Researcher: The target is an Acidobacteriota protein annotated as containing the N-terminal domain of DsbD, a thiol:disulfide interchange protein. The binder is a 64-residue minibinder.

Target sequence: MRSKVCSSLAALLLWTAVSAAQFRGFQAASVLPPPPLRLEAGSEIEVPLVVRIRPGYHMNSNQPREEYLIPTTLSWEAPGLELVRVDYPEAEIVRYDFSEEPLSVYSGEITITTVFRVPAKVPALGEVRGSLRYQACNDKACLAPTSADFQTAVLR

Starting binder: MSPKEIVESIYKENPKASPKELMKIIEAYAKENGYDGAAEDDPDSTQFWKEYHKIAKKAFKERK

Predicted complex (target, then binder):
Amino acid sequence: MRSKVCSSLAALLLWTAVSAAQFRGFQAASVLPPPPLRLEAGSEIEVPLVVRIRPGYHMNSNQPREEYLIPTTLSWEAPGLELVRVDYPEAEIVRYDFSEEPLSVYSGEITITTVFRVPAKVPALGEVRGSLRYQACNDKACLAPTSADFQTAVLR
Amino acid sequence: MSPKEIVESIYKENPKASPKELMKIIEAYAKENGYDGAAEDDPDSTQFWKEYHKIAKKAFKERK
Repeated sequence: MRSKVCSSLAALLLWTAVSAAQFRGFQAASVLPPPPLRLEAGSEIEVPLVVRIRPGYHMNSNQPREEYLIPTTLSWEAPGLELVRVDYPEAEIVRYDFSEEPLSVYSGEITITTVFRVPAKVPALGEVRGSLRYQACNDKACLAPTSADFQTAVLR
Repeated sequence: MSPKEIVESIYKENPKASPKELMKIIEAYAKENGYDGAAEDDPDSTQFWKEYHKIAKKAFKERK
């Protein structure tokens, strides 16, 4: 009886630990939070977002070649700042075995640069938040679309 | 119900939706029903998105 109870508890703990590790899991891409921002009245600021895409994976560019393809899209929560533009890098046009049509994609490490304009009355922000929505695929299958959320501090 | 049947029914239930609107509907369905796994070892999720791409490609070429 004692050995059964000990064996069962040890097996359950080992099994649950493995399950928890799987949930922290695999991500095909990650983002580097941007550097902290300094908001100067009336200025424009450039905010780089570095995206690291796992080897063997790609994501659709911001302008995929087909309307049903899920684009990579960067969005922001930055109340009081004017979003001037989001500059996406040049995409690669690649043909994969699972697709008869070439795809417009990002792979490797890319940088998406956002330009904000700061109004004359500087908003009282402690942080700025963003979200990168993407769908990553390898040469065999696509994963579900997901988001990489991030934030950065606003200095002074 | 198979991923193919699910995706086909969503397309049939939304005949006037634009490609972008359909994409949002499909994503919302996927999140609510467990087809939102971003891992290689989630076969239900990967099959669902494979069927989406197949059906959407055909449907958008045939819309007139």

What is the site like?

Modeller: It is mostly loops. One target stretch runs from E66 to P71, including Y68 and I70, and another from A141 to T146, with Y57, R133 and Q135 also contributing. The binder meets them with helices 2 and 3 and the loop between those helices. Every structure and effect here comes from prediction, with no binding measured. Each trial is compared with the parent sequence, the best design up to that point.

Researcher: The first trial is E40->D. Does the binder become less sticky toward the target?

Modeller: No, it is predicted to be about equally sticky. In the binder's loop, E40 hydrogen bonds to the target's Y57 and N138. The shorter aspartate loses N138 but keeps the Y57 bond and its negative charge, and rests against the target's F26. Binder K57 also gains a salt bridge to target E100. The parent sequence stays.

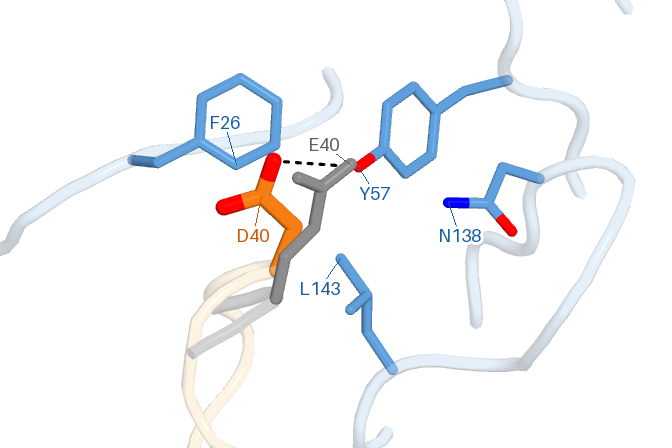
E40->D is shown with the old side chain in gray, the new one in orange, and target residues F26, Y57, N138 and L143 in blue. Here and below, any dashes link polar atoms that lie close in one sampled model; the text goes by what most predictions agree on, which may be fewer bonds.

Researcher: Does M23->F improve affinity?

Modeller: No, predicted affinity drops. M23, on binder helix 2, lies against the target's Y68 and I70. With phenylalanine the binder cannot be placed reliably, so the new contacts are unknown. A rigid ring may not fit where a flexible chain does. M23 stays.

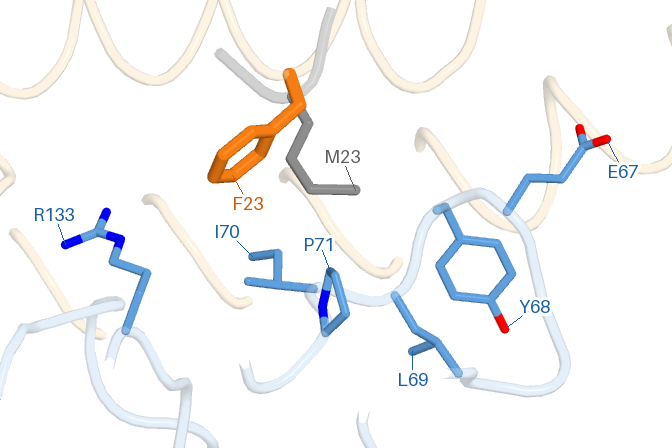
M23->F is shown beside target residues E67 to P71 and R133.

Researcher: Does W49->L help or harm binding?

Modeller: Neither, really, in the prediction. W49, on binder helix 3, covers the target's I70, A144 and P145. The smaller leucine meets target L143 instead, and the binder settles differently, losing the contacts of its P19 with E67, A38 with T146 and E40 with N138. The new arrangement may compensate for those losses, but W49 is retained.

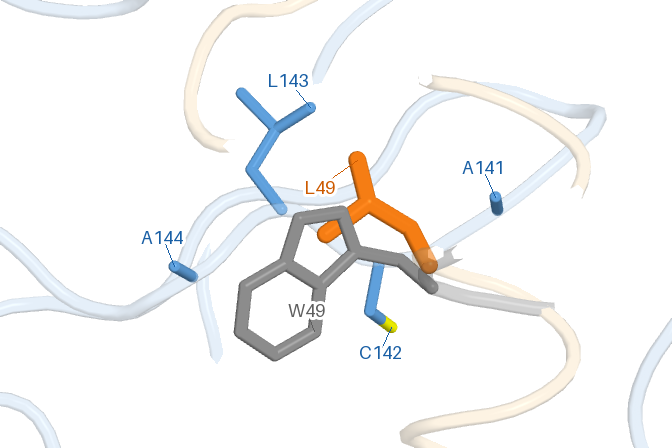
W49->L is shown near target residues A141 to A144, with the old binder laid onto the new pose.

Researcher: With E27->Y/A38->W, is the binder less sticky?

Modeller: Yes, the model has it less sticky. In the parent sequence, E27 on helix 2 forms a salt bridge with target R133, and A38 in the loop sits against target T146. The variant has no dependable placement. Losing the charge pair or crowding the loop could be responsible, and this trial cannot separate them. Neither mutation is kept.

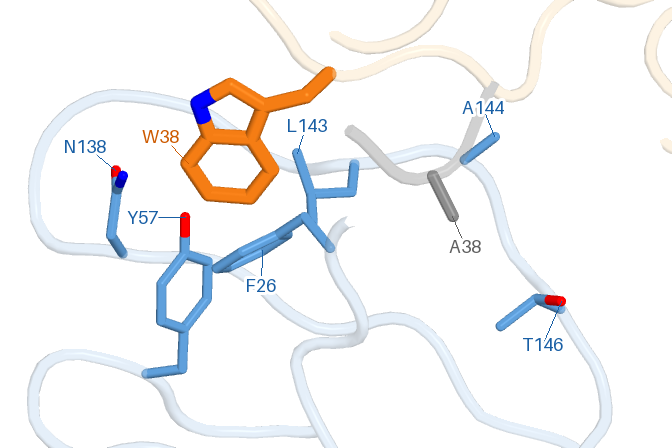
A38->W is shown near target residues L143, A144 and T146, with the variant laid onto the earlier design's pose.

Researcher: Does affinity improve with K61->E?

Modeller: No, computed affinity is about steady. K61, on binder helix 3, has no consistent target partner here. Glutamate puts a negative charge near the target's E100, which should be unfavorable, though solvent may screen the repulsion. Lysine stays.

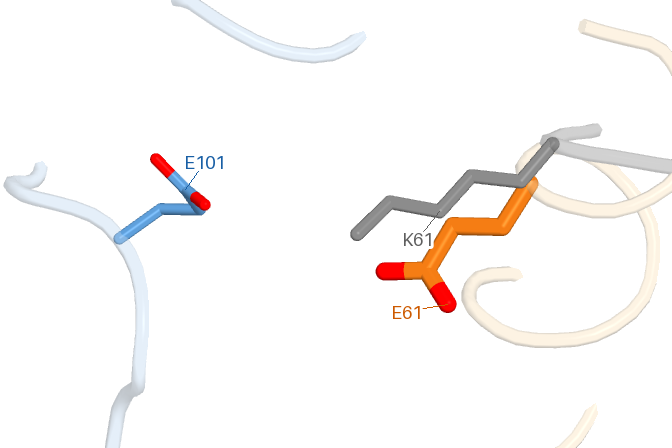
K61->E is shown with target residue E101.

Researcher: Tell me plainly whether A39->S helps or harms.

Modeller: It helps, by a large predicted margin. Alanine at this binder loop position only grazes the target's F26 and L143, and so does serine. Binder K57 gains a salt bridge to target E100, but that also appears with E40->D without a benefit, so the contacts do not explain the gain. The hydroxyl might steady the loop. S39 enters the parent sequence.

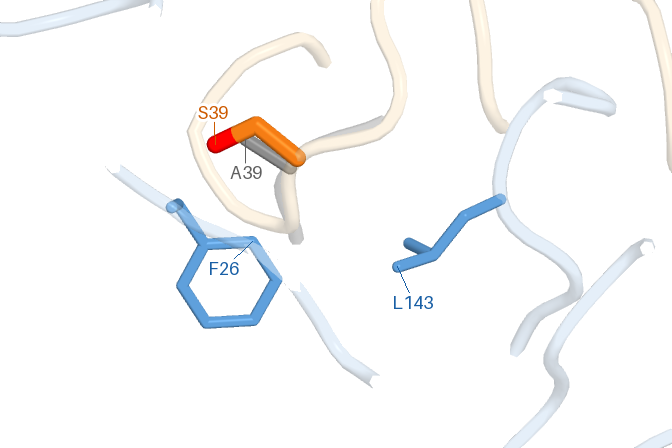
A39->S is shown beside target residues F26 and L143.

Researcher: Does E40->N make the binder less sticky?

Modeller: Yes, it is expected to be less sticky. Asparagine keeps the hydrogen bond to target Y57 but no longer lies against that residue, and binder T46 loses touch with target A141. Since the similarly sized aspartate is tolerated in the starting design, the negative charge may matter, although no salt bridge accounts for it. E40 remains.

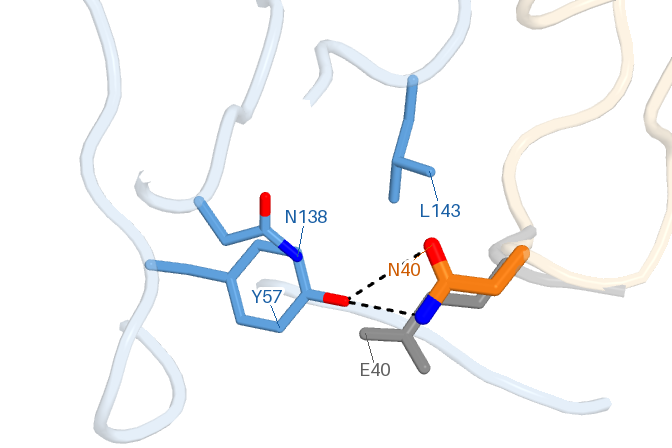
E40->N is shown with target residues Y57, N138 and L143.

Researcher: Does Y11->F/K50->M improve affinity?

Modeller: Yes, modelled affinity improves. Position 11, on binder helix 1, makes no lasting target contact with either ring. On helix 3, K50 has none either, whereas methionine reaches the target's A141 and C142, a patch suited to a nonpolar chain. Meanwhile, binder T46 loses its contact with A141, and binder K64 its salt bridge to target E66. The methionine contact is a plausible cause, but neither mutation is tested alone. Both are carried forward.

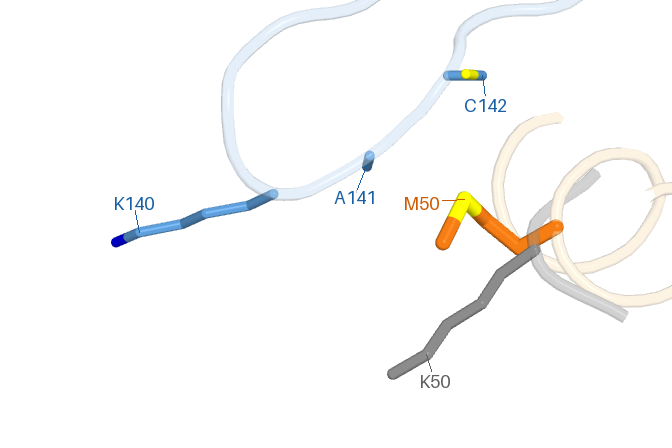
K50->M is shown beside target residues K140, A141 and C142.

Researcher: Does P19->Y/D36->R help or harm?

Modeller: It harms predicted binding severely. P19, on binder helix 2, rests against target E67, while D36 in the loop only brushes target A144 and P145. With both replaced, the model finds no trustworthy arrangement. Added bulk at either position, or the charge reversal at 36, could be the cause. The parent sequence is unchanged.

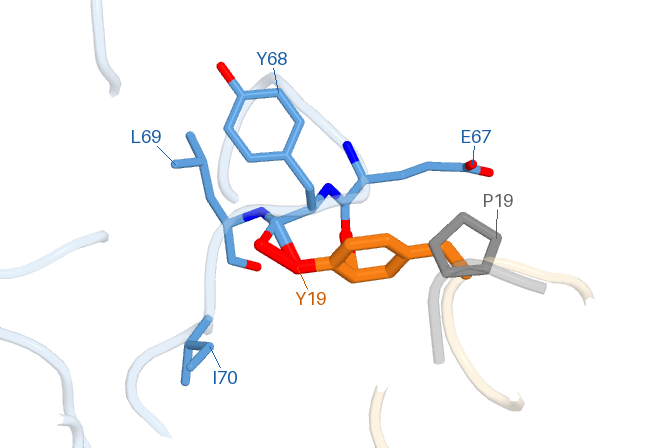
P19->Y is shown near target residues E67, Y68, L69 and I70.

Researcher: With A56->G, does the binder lose stickiness?

Modeller: Yes, it is predicted to be less sticky. The methyl group of A56, on binder helix 3, sits against the target's Y68. Glycine hardly reaches that ring, and a new contact between binder H53 and Y68 evidently does not compensate. Glycine also tends to destabilize helices, which may add to the loss. A56 stays.

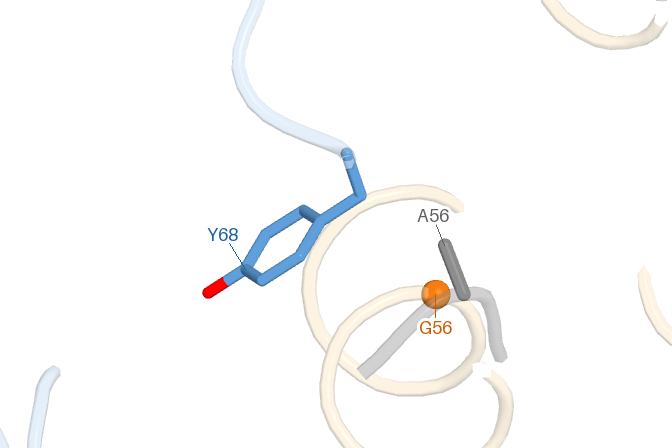
A56->G is shown beside target residue Y68.

Researcher: Does E40->D/F60->A raise affinity?

Modeller: No, predicted affinity holds about level. Here binder E40 lies against the target's F26 and Y57 and hydrogen bonds to Y57, while aspartate only skims Y57 and L143. On helix 3, alanine still touches target Y68, as F60 does. Neither that hydrogen bond nor the large ring seems essential, though the mutations could offset each other. Neither is adopted.

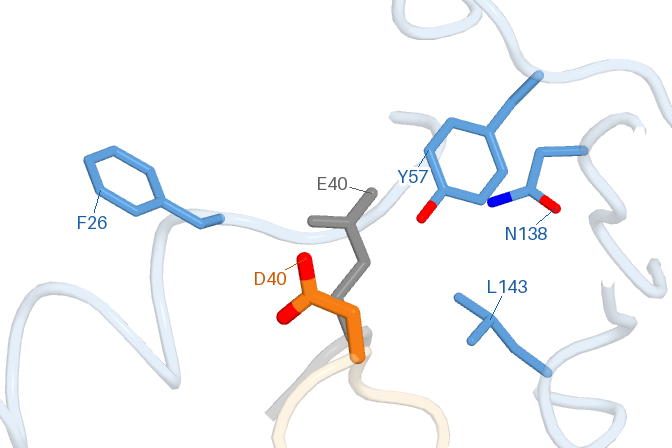
E40->D is shown with target residues F26, Y57, N138 and L143.

Researcher: Is M23->Q a help or a harm?

Modeller: Neither, by the model's estimate. Binder M23 contacts target I70. Glutamine keeps that contact and hydrogen bonds to the target backbone at E67, Y68 and L69, while binder K64 regains its salt bridge to target E66. The new bonds may only repay the cost of taking an amide out of water. Methionine stays.

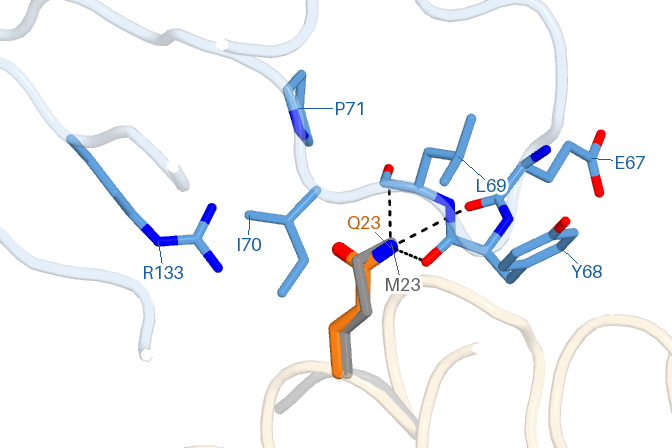
M23->Q is shown beside target residues E67 to P71 and R133.

Researcher: Does P19->G leave the binder less sticky?

Modeller: No, it is computed to be stickier. Proline leans on target E67, whereas glycine hydrogen bonds to it through the binder's backbone. Unlike proline, glycine has a backbone NH to donate, and its small size may allow a closer approach. Binder M23 also gains contact with target P71, F60 with E67, and K64 forms the salt bridge to E66. G19 joins the parent sequence.

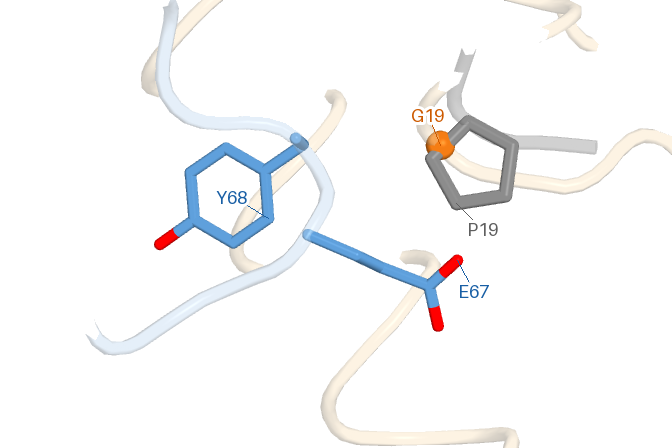
P19->G is shown with target residues E67 and Y68.

Researcher: With G19 in place, does M23->Q improve affinity?

Modeller: No, expected affinity is again steady. Binder M23 now lies along the target's Y68, L69, I70 and P71. Glutamine keeps I70 and trades the rest for hydrogen bonds to the backbone of E67 and L69. The exchange appears even, suggesting that a slim, flexible shape matters more here than polarity. M23 is retained.

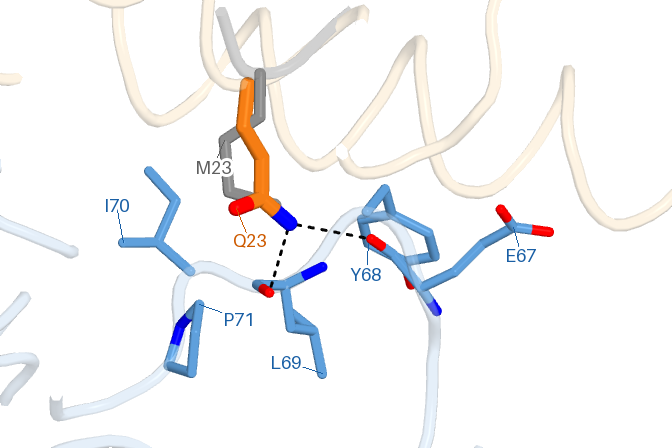
M23->Q is shown against target residues E67, Y68, L69, I70 and P71.

Researcher: Does L22->M help or harm?

Modeller: Neither, really, as modelled. At this position on binder helix 2, neither leucine nor methionine engages the target, and the similar nonpolar side chain probably leaves the fold intact. L22 stays.

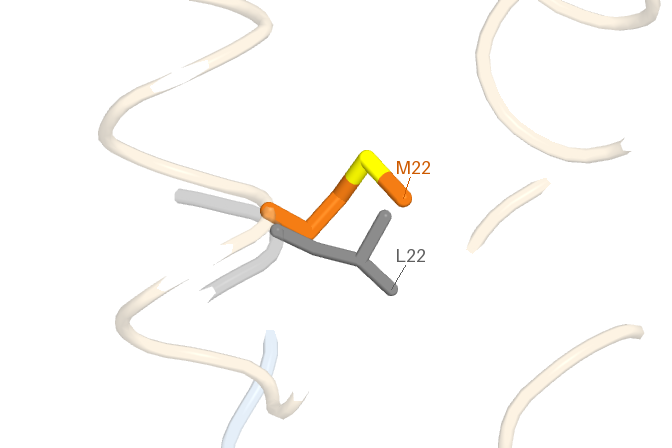
L22->M is shown, with no target residue close enough to draw.

Researcher: With S9->K, is the binder less sticky?

Modeller: No, predicted stickiness is about the same. Position 9 is on binder helix 1, away from the target, and the added positive charge finds no partner there. Serine stays.

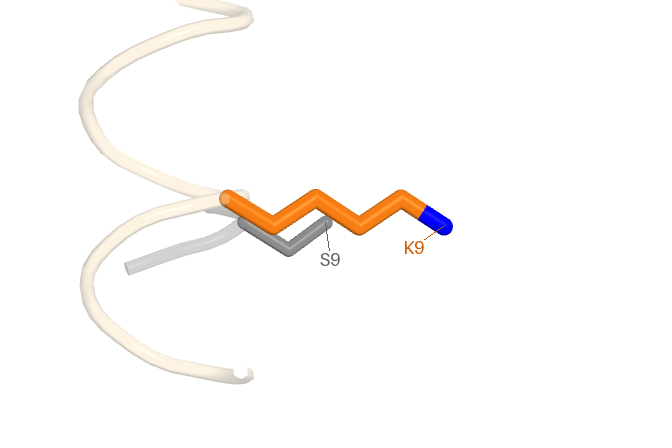
S9->K is shown, with no target residue near enough to appear.

Researcher: Which design is best overall?

Modeller: The one carrying Y11->F/P19->G/A39->S/K50->M. It is predicted to bind far better than the start, with a confidently modelled interface.

Final binder: MSPKEIVESIFKENPKASGKELMKIIEAYAKENGYDGASEDDPDSTQFWMEYHKIAKKAFKERK

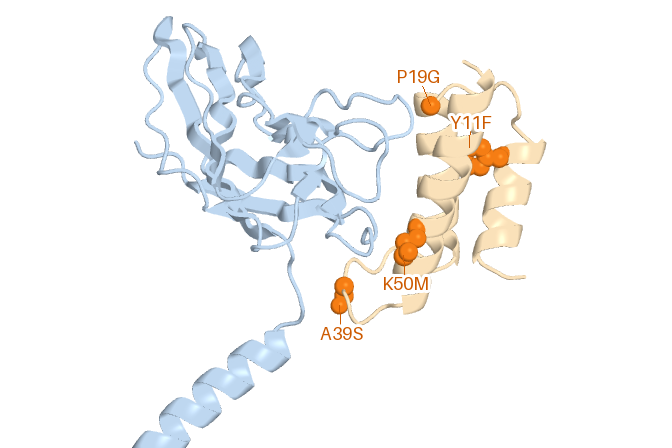
The whole final complex is shown with the target in pale blue, the binder in pale orange, and side chains that differ from the start as orange spheres.

Researcher: What does this target want from a binder?

Modeller: The predictions favor a close fit around the target's Y68. Binder M23, Y52, A56, K57 and F60 surround it, and Y52 hydrogen bonds to its backbone. They favor alanine over glycine at binder position 56, a flexible methionine or glutamine at 23, and glycine at 19, whose backbone bonds to target E67.

Binder W49 covers target I70, A144 and P145, although leucine is tolerated in an altered pose. Binder H53 bonds to target Q135 and touches C142. Salt bridges join binder E27, K61 and K64 to target R133, E100 and E66, respectively, though the charge at 61 makes little difference in the one design where it is changed.

In the binder's loop, the predictions favor serine at 39 and an acidic residue at 40, near target Y57. F11 and M50 are favored only as a pair, and M50's contact does not persist in the final model. They argue against phenylalanine at 23, asparagine at 40, and the bulky combinations E27->Y/A38->W and P19->Y/D36->R.